Reading the interface of a minibinder for an AraC/XylS-type domain

The starting design is a 67-residue minibinder that lays two helices against its target, an HTH AraC/XylS-type domain-containing protein from Actinomycetota. All structures and binding effects here are predicted by computation, and none is measured.

Starting binder: NPFEGMSPAGRRRYRRRARSYFKYYAYLIISRMRSRVSRLARNGADPELVIELYALINELAREVRRQ

Target: MRPTTNERREDLLREALEIMHAEHGTPLELDDIARRIATSRRHLQRVFRELHGEPFRTALTHIRLDRAAELLAEPSPVKIREVARRVGYQEPAQFAKAFRRRHGLVPSEYRERATASVSA

The two are predicted to dock like this:
């Protein structure tokens, strides 16, 4: 029995987000994702707008910055610049601005507080 | 019984899909929790509370990633 239209749309969004979580560190484009999951760009845009509630670009930004928060909380000597590169930002200054907008703290302050709590 | 009459390959596909759905919903919830904590931080919440909330969220995110 084939899935309903809503089940198909949920599957597309799930598959798209799975790719994004796995590959957020690359120059990932909506067109490439649509092709890989066998749908059109227009249909996938509609799925993000209607089911996810935010555009693809915004969703990718959130995934990148949330992963950055995870990396910064690890007791690791990885430089802020390298964290930015790993989550797909070319420019450290743009990363820091976006990170602060998303998480309320600049990356260095976030790391300092997150790793200080490990001793507690 | 969702496994009744299902081949080994069918069972693997079912489990992979179930795990993918779990991660999908878990990441959506985690993302919303981070947004809420960020709002608390910007609105002047106690820094100690903010850090504890981020630590909990990060622990959940690491667990979800392992699945």
């Amino acid at each position: 029995m084939r899935p309903t239209t809503n089940e198909r749309r949920e599957d597309l969004l799930r598959e798209a987000l799975e790719i994004m979580h796995a590959e957020h560190g690359t120059p990932l484009e909506l067109d490439d994702i649509a092709r890989r999951i066998a749908t059109s760009r227009r249909h996938l845009q509609r799925v993000f707008r209607e089911l996810h509630g935010e555009p693809f670009r915004t969703a990718l930004t959130h995934i990148r910055l949330d992963r950055a928060a995870e990396l910064l909380a690890e007791p690791s000597p990885v430089k802020i610049r390298e964290v930015a590169r790993r989550v797909g930002y070319q420019e450290p200054a743009q990363f820091a601005k976006a990170f602060r907008r998303r998480h309320g703290l600049v990356p260095s302050e976030y790391r300092e507080r997150a790793t200080a709590s490990v001793s507690a | 019984n969702p496994f009744e009459g299902m081949s080994p390959a069918g069972r693997r596909r079912y489990r992979r899909r179930a795990r993918s759905y779990f991660k999908y919903y878990a990441y959506l919830i985690i993302s919303r929790m981070r947004s809420r904590v960020s709002r608390l931080a910007r609105n002047g919440a106690d820094p100690e509370l903010v850090i504890e909330l981020y630590a909990l969220i990060n622990e959940l995110a690491r667990e979800v990633r392992r699945q």

The binder's first helix runs from the target's Asp11, Arg14 and Leu17 across to its Arg102. The second faces the target's Arg67, Glu70, Tyr110 and Arg113. Each design makes one swap in the binder and is compared with the current lead, initially this starting design.

Q: Changing tyrosine 54 to asparagine would impair predicted recognition of the target. True?

A: Not true; predicted recognition improves greatly. In the second helix, Tyr54 lies against the target's Tyr110 and hydrogen-bonds to the backbone of its His103. Asn54 instead hydrogen-bonds to Tyr110, while the binder's Ile51 reaches that ring and its Glu48 gains a salt bridge to the target's Arg113. The smaller side chain may let the helix settle better. This design becomes the current lead.

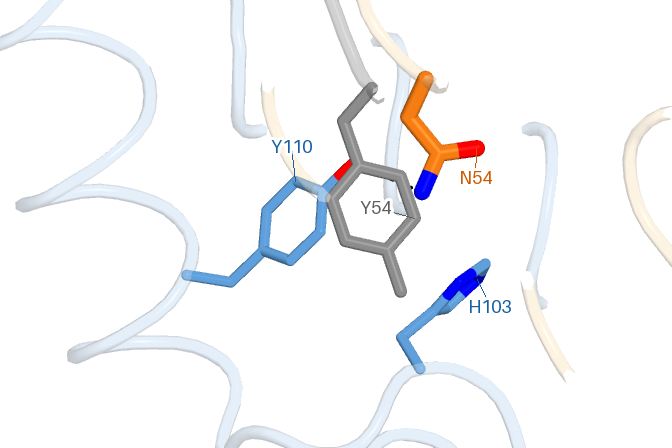
Tyrosine 54 to asparagine beside the target's His103 and Tyr110, with the old side chain gray, the new one orange and target residues blue. Here and below, any dashes link polar atoms that lie close in one sampled model; the discussion ignores those that don't recur across predictions.

Q: Does swapping tyrosine 27 to leucine gain or lose predicted affinity?

A: It loses predicted affinity. Both side chains touch the target's His21 from the first helix, but with leucine the binder's Tyr24 slips off the target's Glu10, Leu13 and Arg14 toward Glu18. The aromatic ring may help hold the helix in position, so Tyr27 stays.

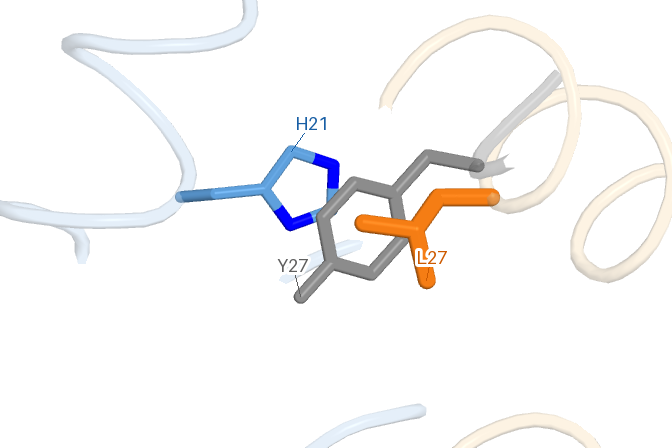
Tyrosine 27 to leucine beside the target's His21.

Q: How does alanine 41 to glycine fare against the current lead?

A: It is predicted to fare about equally, and is not kept. Ala41, late in the first helix, only grazes the target's His103 and Gly104, and glycine makes no lasting contact. The methyl group seems to contribute little.

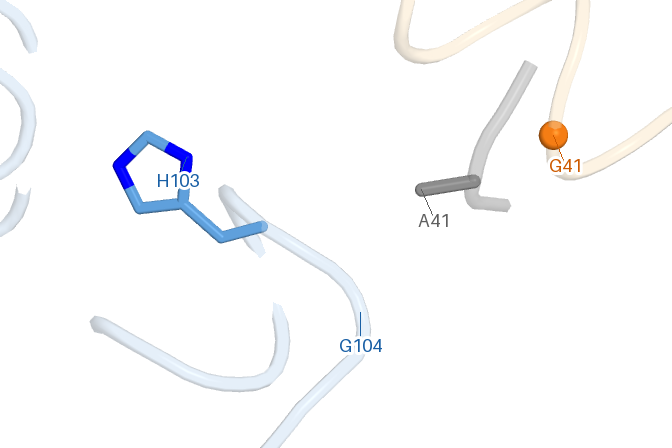
Alanine 41 to glycine near the target's His103 and Gly104.

Q: Swapping tyrosine 21 to leucine would weaken modelled recognition. True?

A: True, modelled recognition weakens. Tyr21, in the first helix, hydrogen-bonds to the target's Asp11 and rests against its Arg14. Leucine cannot make that bond and only brushes Arg14, and the binder's Tyr24 and Tyr25 both let go of the target's Glu10. Tyr21 stays.

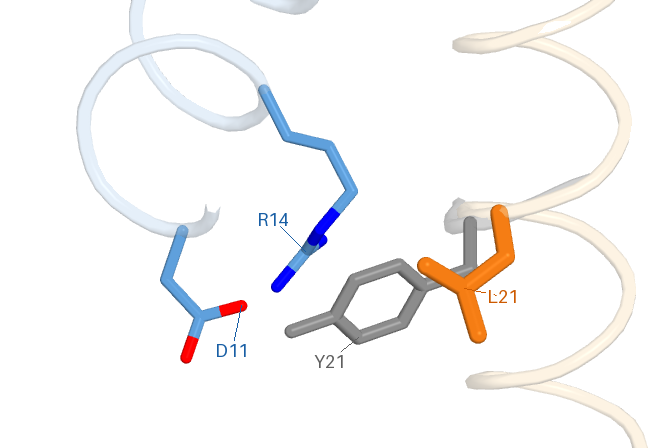
Tyrosine 21 to leucine by the target's Asp11 and Arg14.

Q: Does serine 38 to phenylalanine raise or lower expected affinity?

A: Neither; expected affinity is about unchanged. Ser38, in the first helix, touches the target's Arg102 and hydrogen-bonds to its backbone, whereas phenylalanine leans on the target's His103. The second helix gains contacts around the target's Glu70 and Tyr110 but loses some at Arg113, so the changes may cancel. The current lead stands.

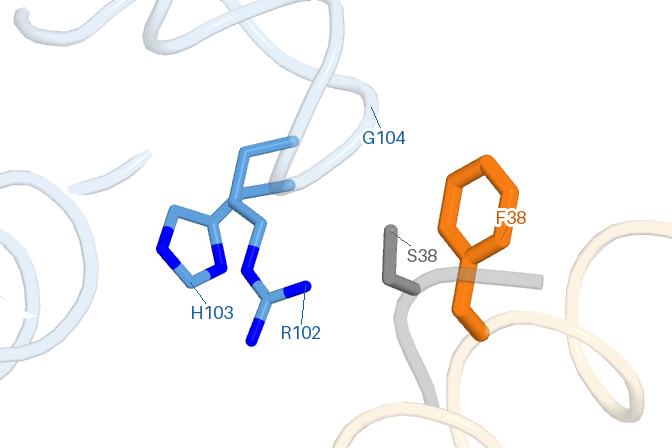
Serine 38 to phenylalanine near the target's Arg102, His103 and Gly104.

Q: How does glutamate 48 to phenylalanine compare with the current lead?

A: It fares worse in the prediction and is dropped. Glu48, early in the second helix, forms a salt bridge with the target's Arg113. The uncharged ring hardly reaches that arginine, and the binder's Pro47 loses it too. A negative charge probably helps secure this end of the helix.

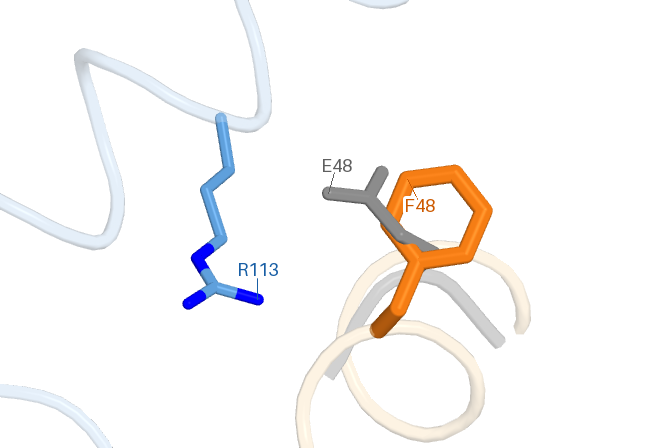
Glutamate 48 to phenylalanine beside the target's Arg113.

Q: Changing tyrosine 21 to aspartate would harm predicted recognition. True?

A: True, predicted recognition suffers greatly, and the swap is dropped. Aspartate forms a salt bridge with the target's Arg14, but gives up the ring's packing and the hydrogen bond to Asp11. It also brings negative charge near that acidic target residue. The new salt bridge apparently cannot replace what tyrosine supplies.

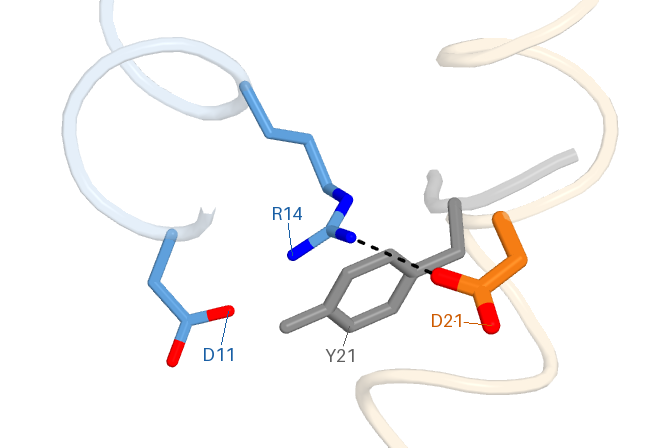
Tyrosine 21 to aspartate by the target's Asp11 and Arg14.

Q: Is serine 20 to aspartate predicted to gain or lose affinity?

A: It loses a great deal of predicted affinity. From the first helix, Ser20 hydrogen-bonds to the target's Arg14 and Glu18, while aspartate holds neither. A hydroxyl can both donate and accept hydrogen bonds, which suits these oppositely charged partners, whereas a carboxylate is probably repelled by Glu18. Ser20 stays.

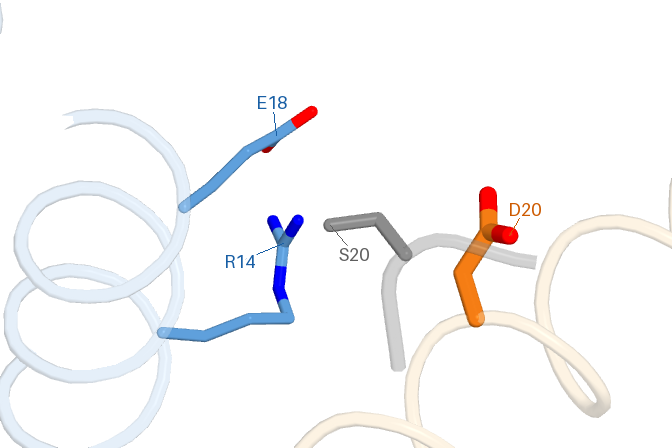
Serine 20 to aspartate by the target's Arg14 and Glu18.

Q: How does tyrosine 21 to threonine fare against the current lead?

A: It is predicted to fare far worse and is dropped. Threonine has a hydroxyl, but is probably too short to deliver it to the target's Asp11, and it scarcely meets Arg14. As with leucine, the binder's Tyr24 and Tyr25 lose the target's Glu10.

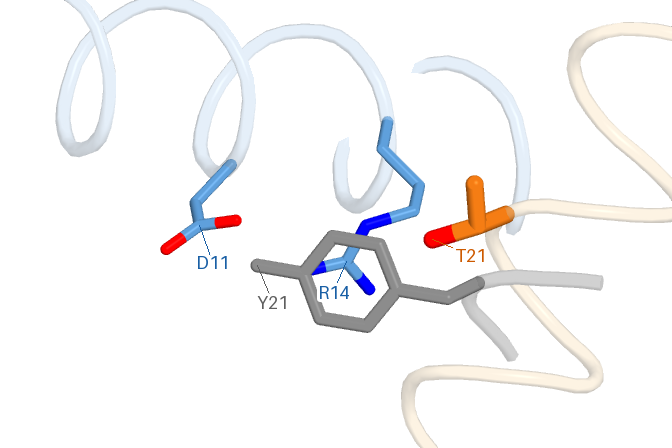
Tyrosine 21 to threonine by the target's Asp11 and Arg14.

Q: Swapping asparagine 54 to alanine would impair computed recognition. True?

A: Not true; computed recognition stays about steady. Alanine rests against the target's Tyr110 in place of hydrogen-bonding to it, and the binder's Asn58 picks up a bond to that residue. This suggests that the earlier gain owes more to removing tyrosine's bulk than to asparagine's own bond. The current lead keeps Asn54.

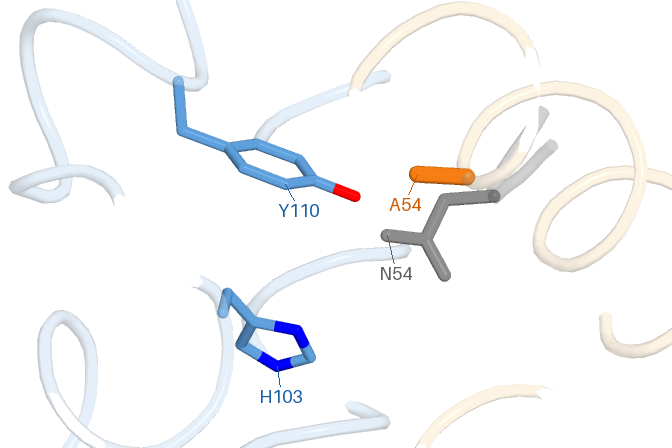
Asparagine 54 to alanine near the target's His103 and Tyr110.

Q: Does tyrosine 24 to lysine gain or lose modelled affinity?

A: It loses modelled affinity heavily. Tyr24, midway along the first helix, nestles among the target's Glu10, Leu13, Arg14 and Leu17. With lysine the binder cannot be placed reliably, so its new contacts are unknown. A flexible, charged side chain is plausibly a poor substitute for a broad ring against those leucines. Tyr24 stays.

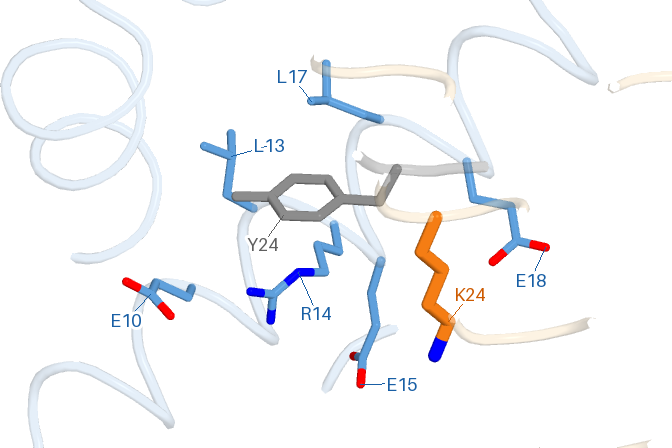
Tyrosine 24 to lysine amid the target's Glu10, Leu13, Arg14, Glu15, Leu17 and Glu18.

Q: How does glycine 10 to glutamate compare with the current lead?

A: It fares about equally in the prediction and is not kept. This position lies near the start of the first helix, where neither residue stays in touch with the target. The added charge seems too remote to matter.

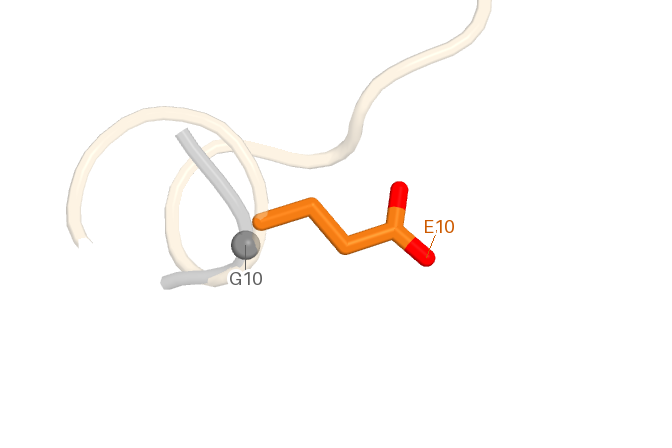
Glycine 10 to glutamate, with no target residue close enough to draw.

Q: Changing arginine 17 to asparagine would weaken predicted recognition. True?

A: True, predicted recognition weakens. Arg17, in the first helix, forms a salt bridge with the target's Asp11, although it also sits near the like-charged Arg14. Short, neutral asparagine engages neither. The attraction seems to outweigh the repulsion, and Arg17 stays.

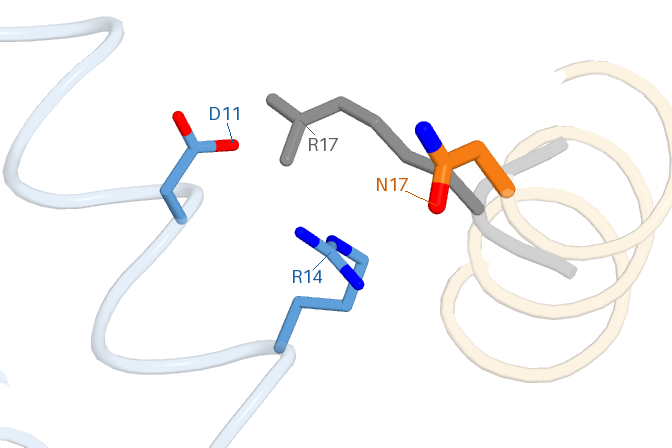
Arginine 17 to asparagine by the target's Asp11 and Arg14.

Q: Does tyrosine 21 to phenylalanine raise or lower expected affinity?

A: It lowers expected affinity sharply and is dropped. Only the hydroxyl is removed, yet the ring leaves the target's Arg14 and merely skims Asp11. Every replacement at this position loses the bond to Asp11, which suggests that it needs a hydroxyl held out at tyrosine's reach.

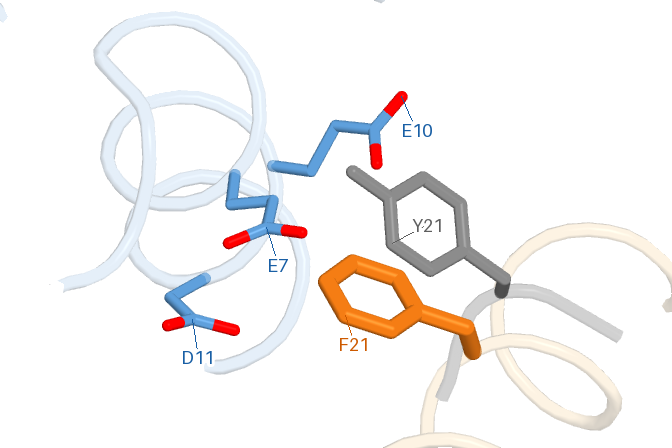
Tyrosine 21 to phenylalanine near the target's Glu7, Glu10 and Asp11, with the old binder laid onto the new pose.

Q: How does serine 38 to glycine fare against the current lead?

A: It is predicted to fare better and becomes the current lead. Glycine gives up serine's bond to the backbone of the target's Arg102 and only grazes that residue and His103. However, the binder's Ser31 and Ser35 gain hydrogen bonds to Arg102, and its Ala41 meets the target's Gly104. The helix may seat better here, though size alone cannot be the explanation, since bulky phenylalanine is tolerated.

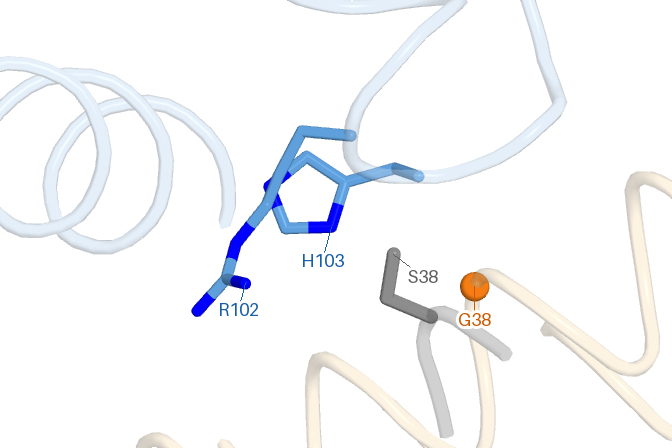
Serine 38 to glycine by the target's Arg102 and His103.

Q: Swapping alanine 41 to methionine would impair modelled recognition. True?

A: Not true; modelled recognition holds about steady. Ala41 now touches Gly104 in a target loop, and methionine extends that contact to Leu105 without evident benefit. With glycine also tolerated earlier, this position looks permissive. Ala41 stays.

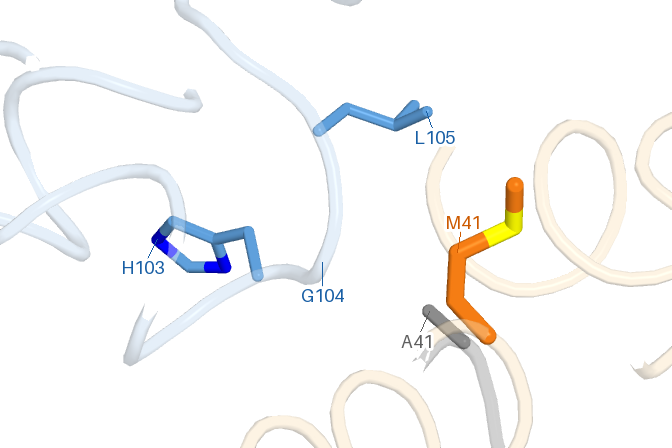
Alanine 41 to methionine near the target's His103, Gly104 and Leu105.

Q: Is arginine 65 to tyrosine predicted to gain or lose affinity?

A: It loses much predicted affinity. Near the end of the second helix, Arg65 forms a salt bridge with the target's Glu70 and lies along its Arg67 despite their like charges. Tyrosine keeps neither contact, and the binder's Asn58 loses its bond to the target's Tyr110. The long, positive side chain probably anchors this end, so Arg65 stays.

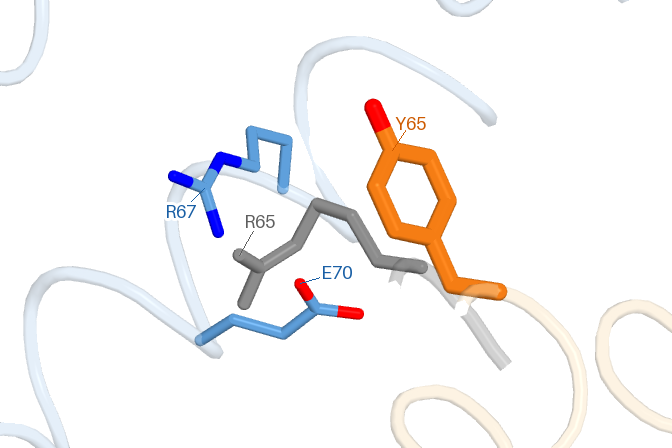
Arginine 65 to tyrosine by the target's Arg67 and Glu70.

Q: How does arginine 34 to tyrosine compare with the current lead?

A: It fares better in the prediction and becomes the current lead. Arg34, in the first helix, forms salt bridges with the target's Asp66 and Glu70. Tyrosine gives these up but fits against Asp66 and His103, while the binder's Asn54 regains a hydrogen bond to the target's Tyr110. A ring's close fit may be worth more here than charge pairing.

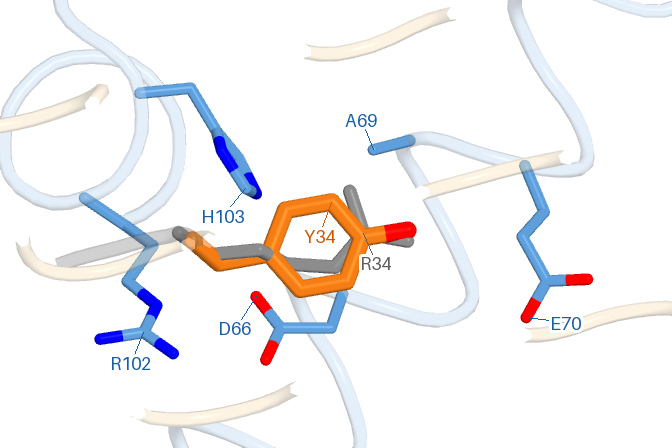
Arginine 34 to tyrosine among the target's Asp66, Ala69, Glu70, Arg102 and His103.

That design is the best overall, carrying tyrosine 54 to asparagine, serine 38 to glycine and arginine 34 to tyrosine. It is predicted to bind far better than the start, with a confidently modelled interface.

Final binder: NPFEGMSPAGRRRYRRRARSYFKYYAYLIISRMYSRVGRLARNGADPELVIELNALINELAREVRRQ

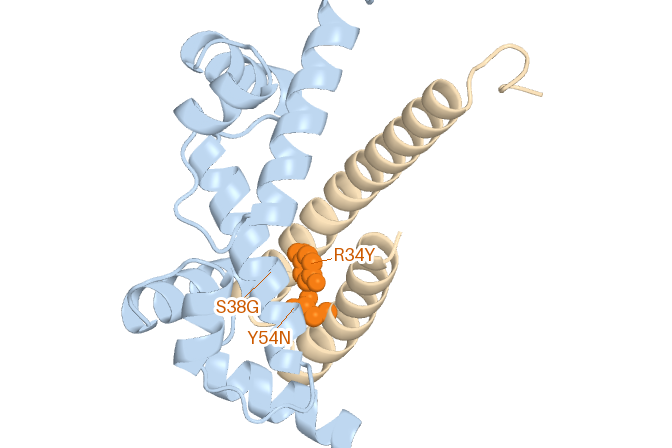
The whole final complex, with the target pale blue, the binder pale orange and side chains that differ from the start as orange spheres.

So what does this target want? Along its stretch from Glu10 to His21, the predictions favor binder tyrosines: Tyr21 bonding to Asp11, Tyr24 covering Leu13 and Leu17, and Tyr27 meeting His21. Beside them, they favor the binder's small, polar Ser20 and positive Arg17.

Near the target's Arg102 and His103, they favor glycine at binder position 38 and an aromatic ring at 34. On the binder's second helix, they favor a small residue at 54, with a negative charge at 48 for the target's Arg113 and a positive one at 65 for its Glu70.

The predictions argue against replacing Tyr21 even with phenylalanine, against aspartate at 20, lysine at 24 or tyrosine at 54, and against removing the charges at 17, 48 and 65. Binder positions 10 and 41 appear to leave room for choice.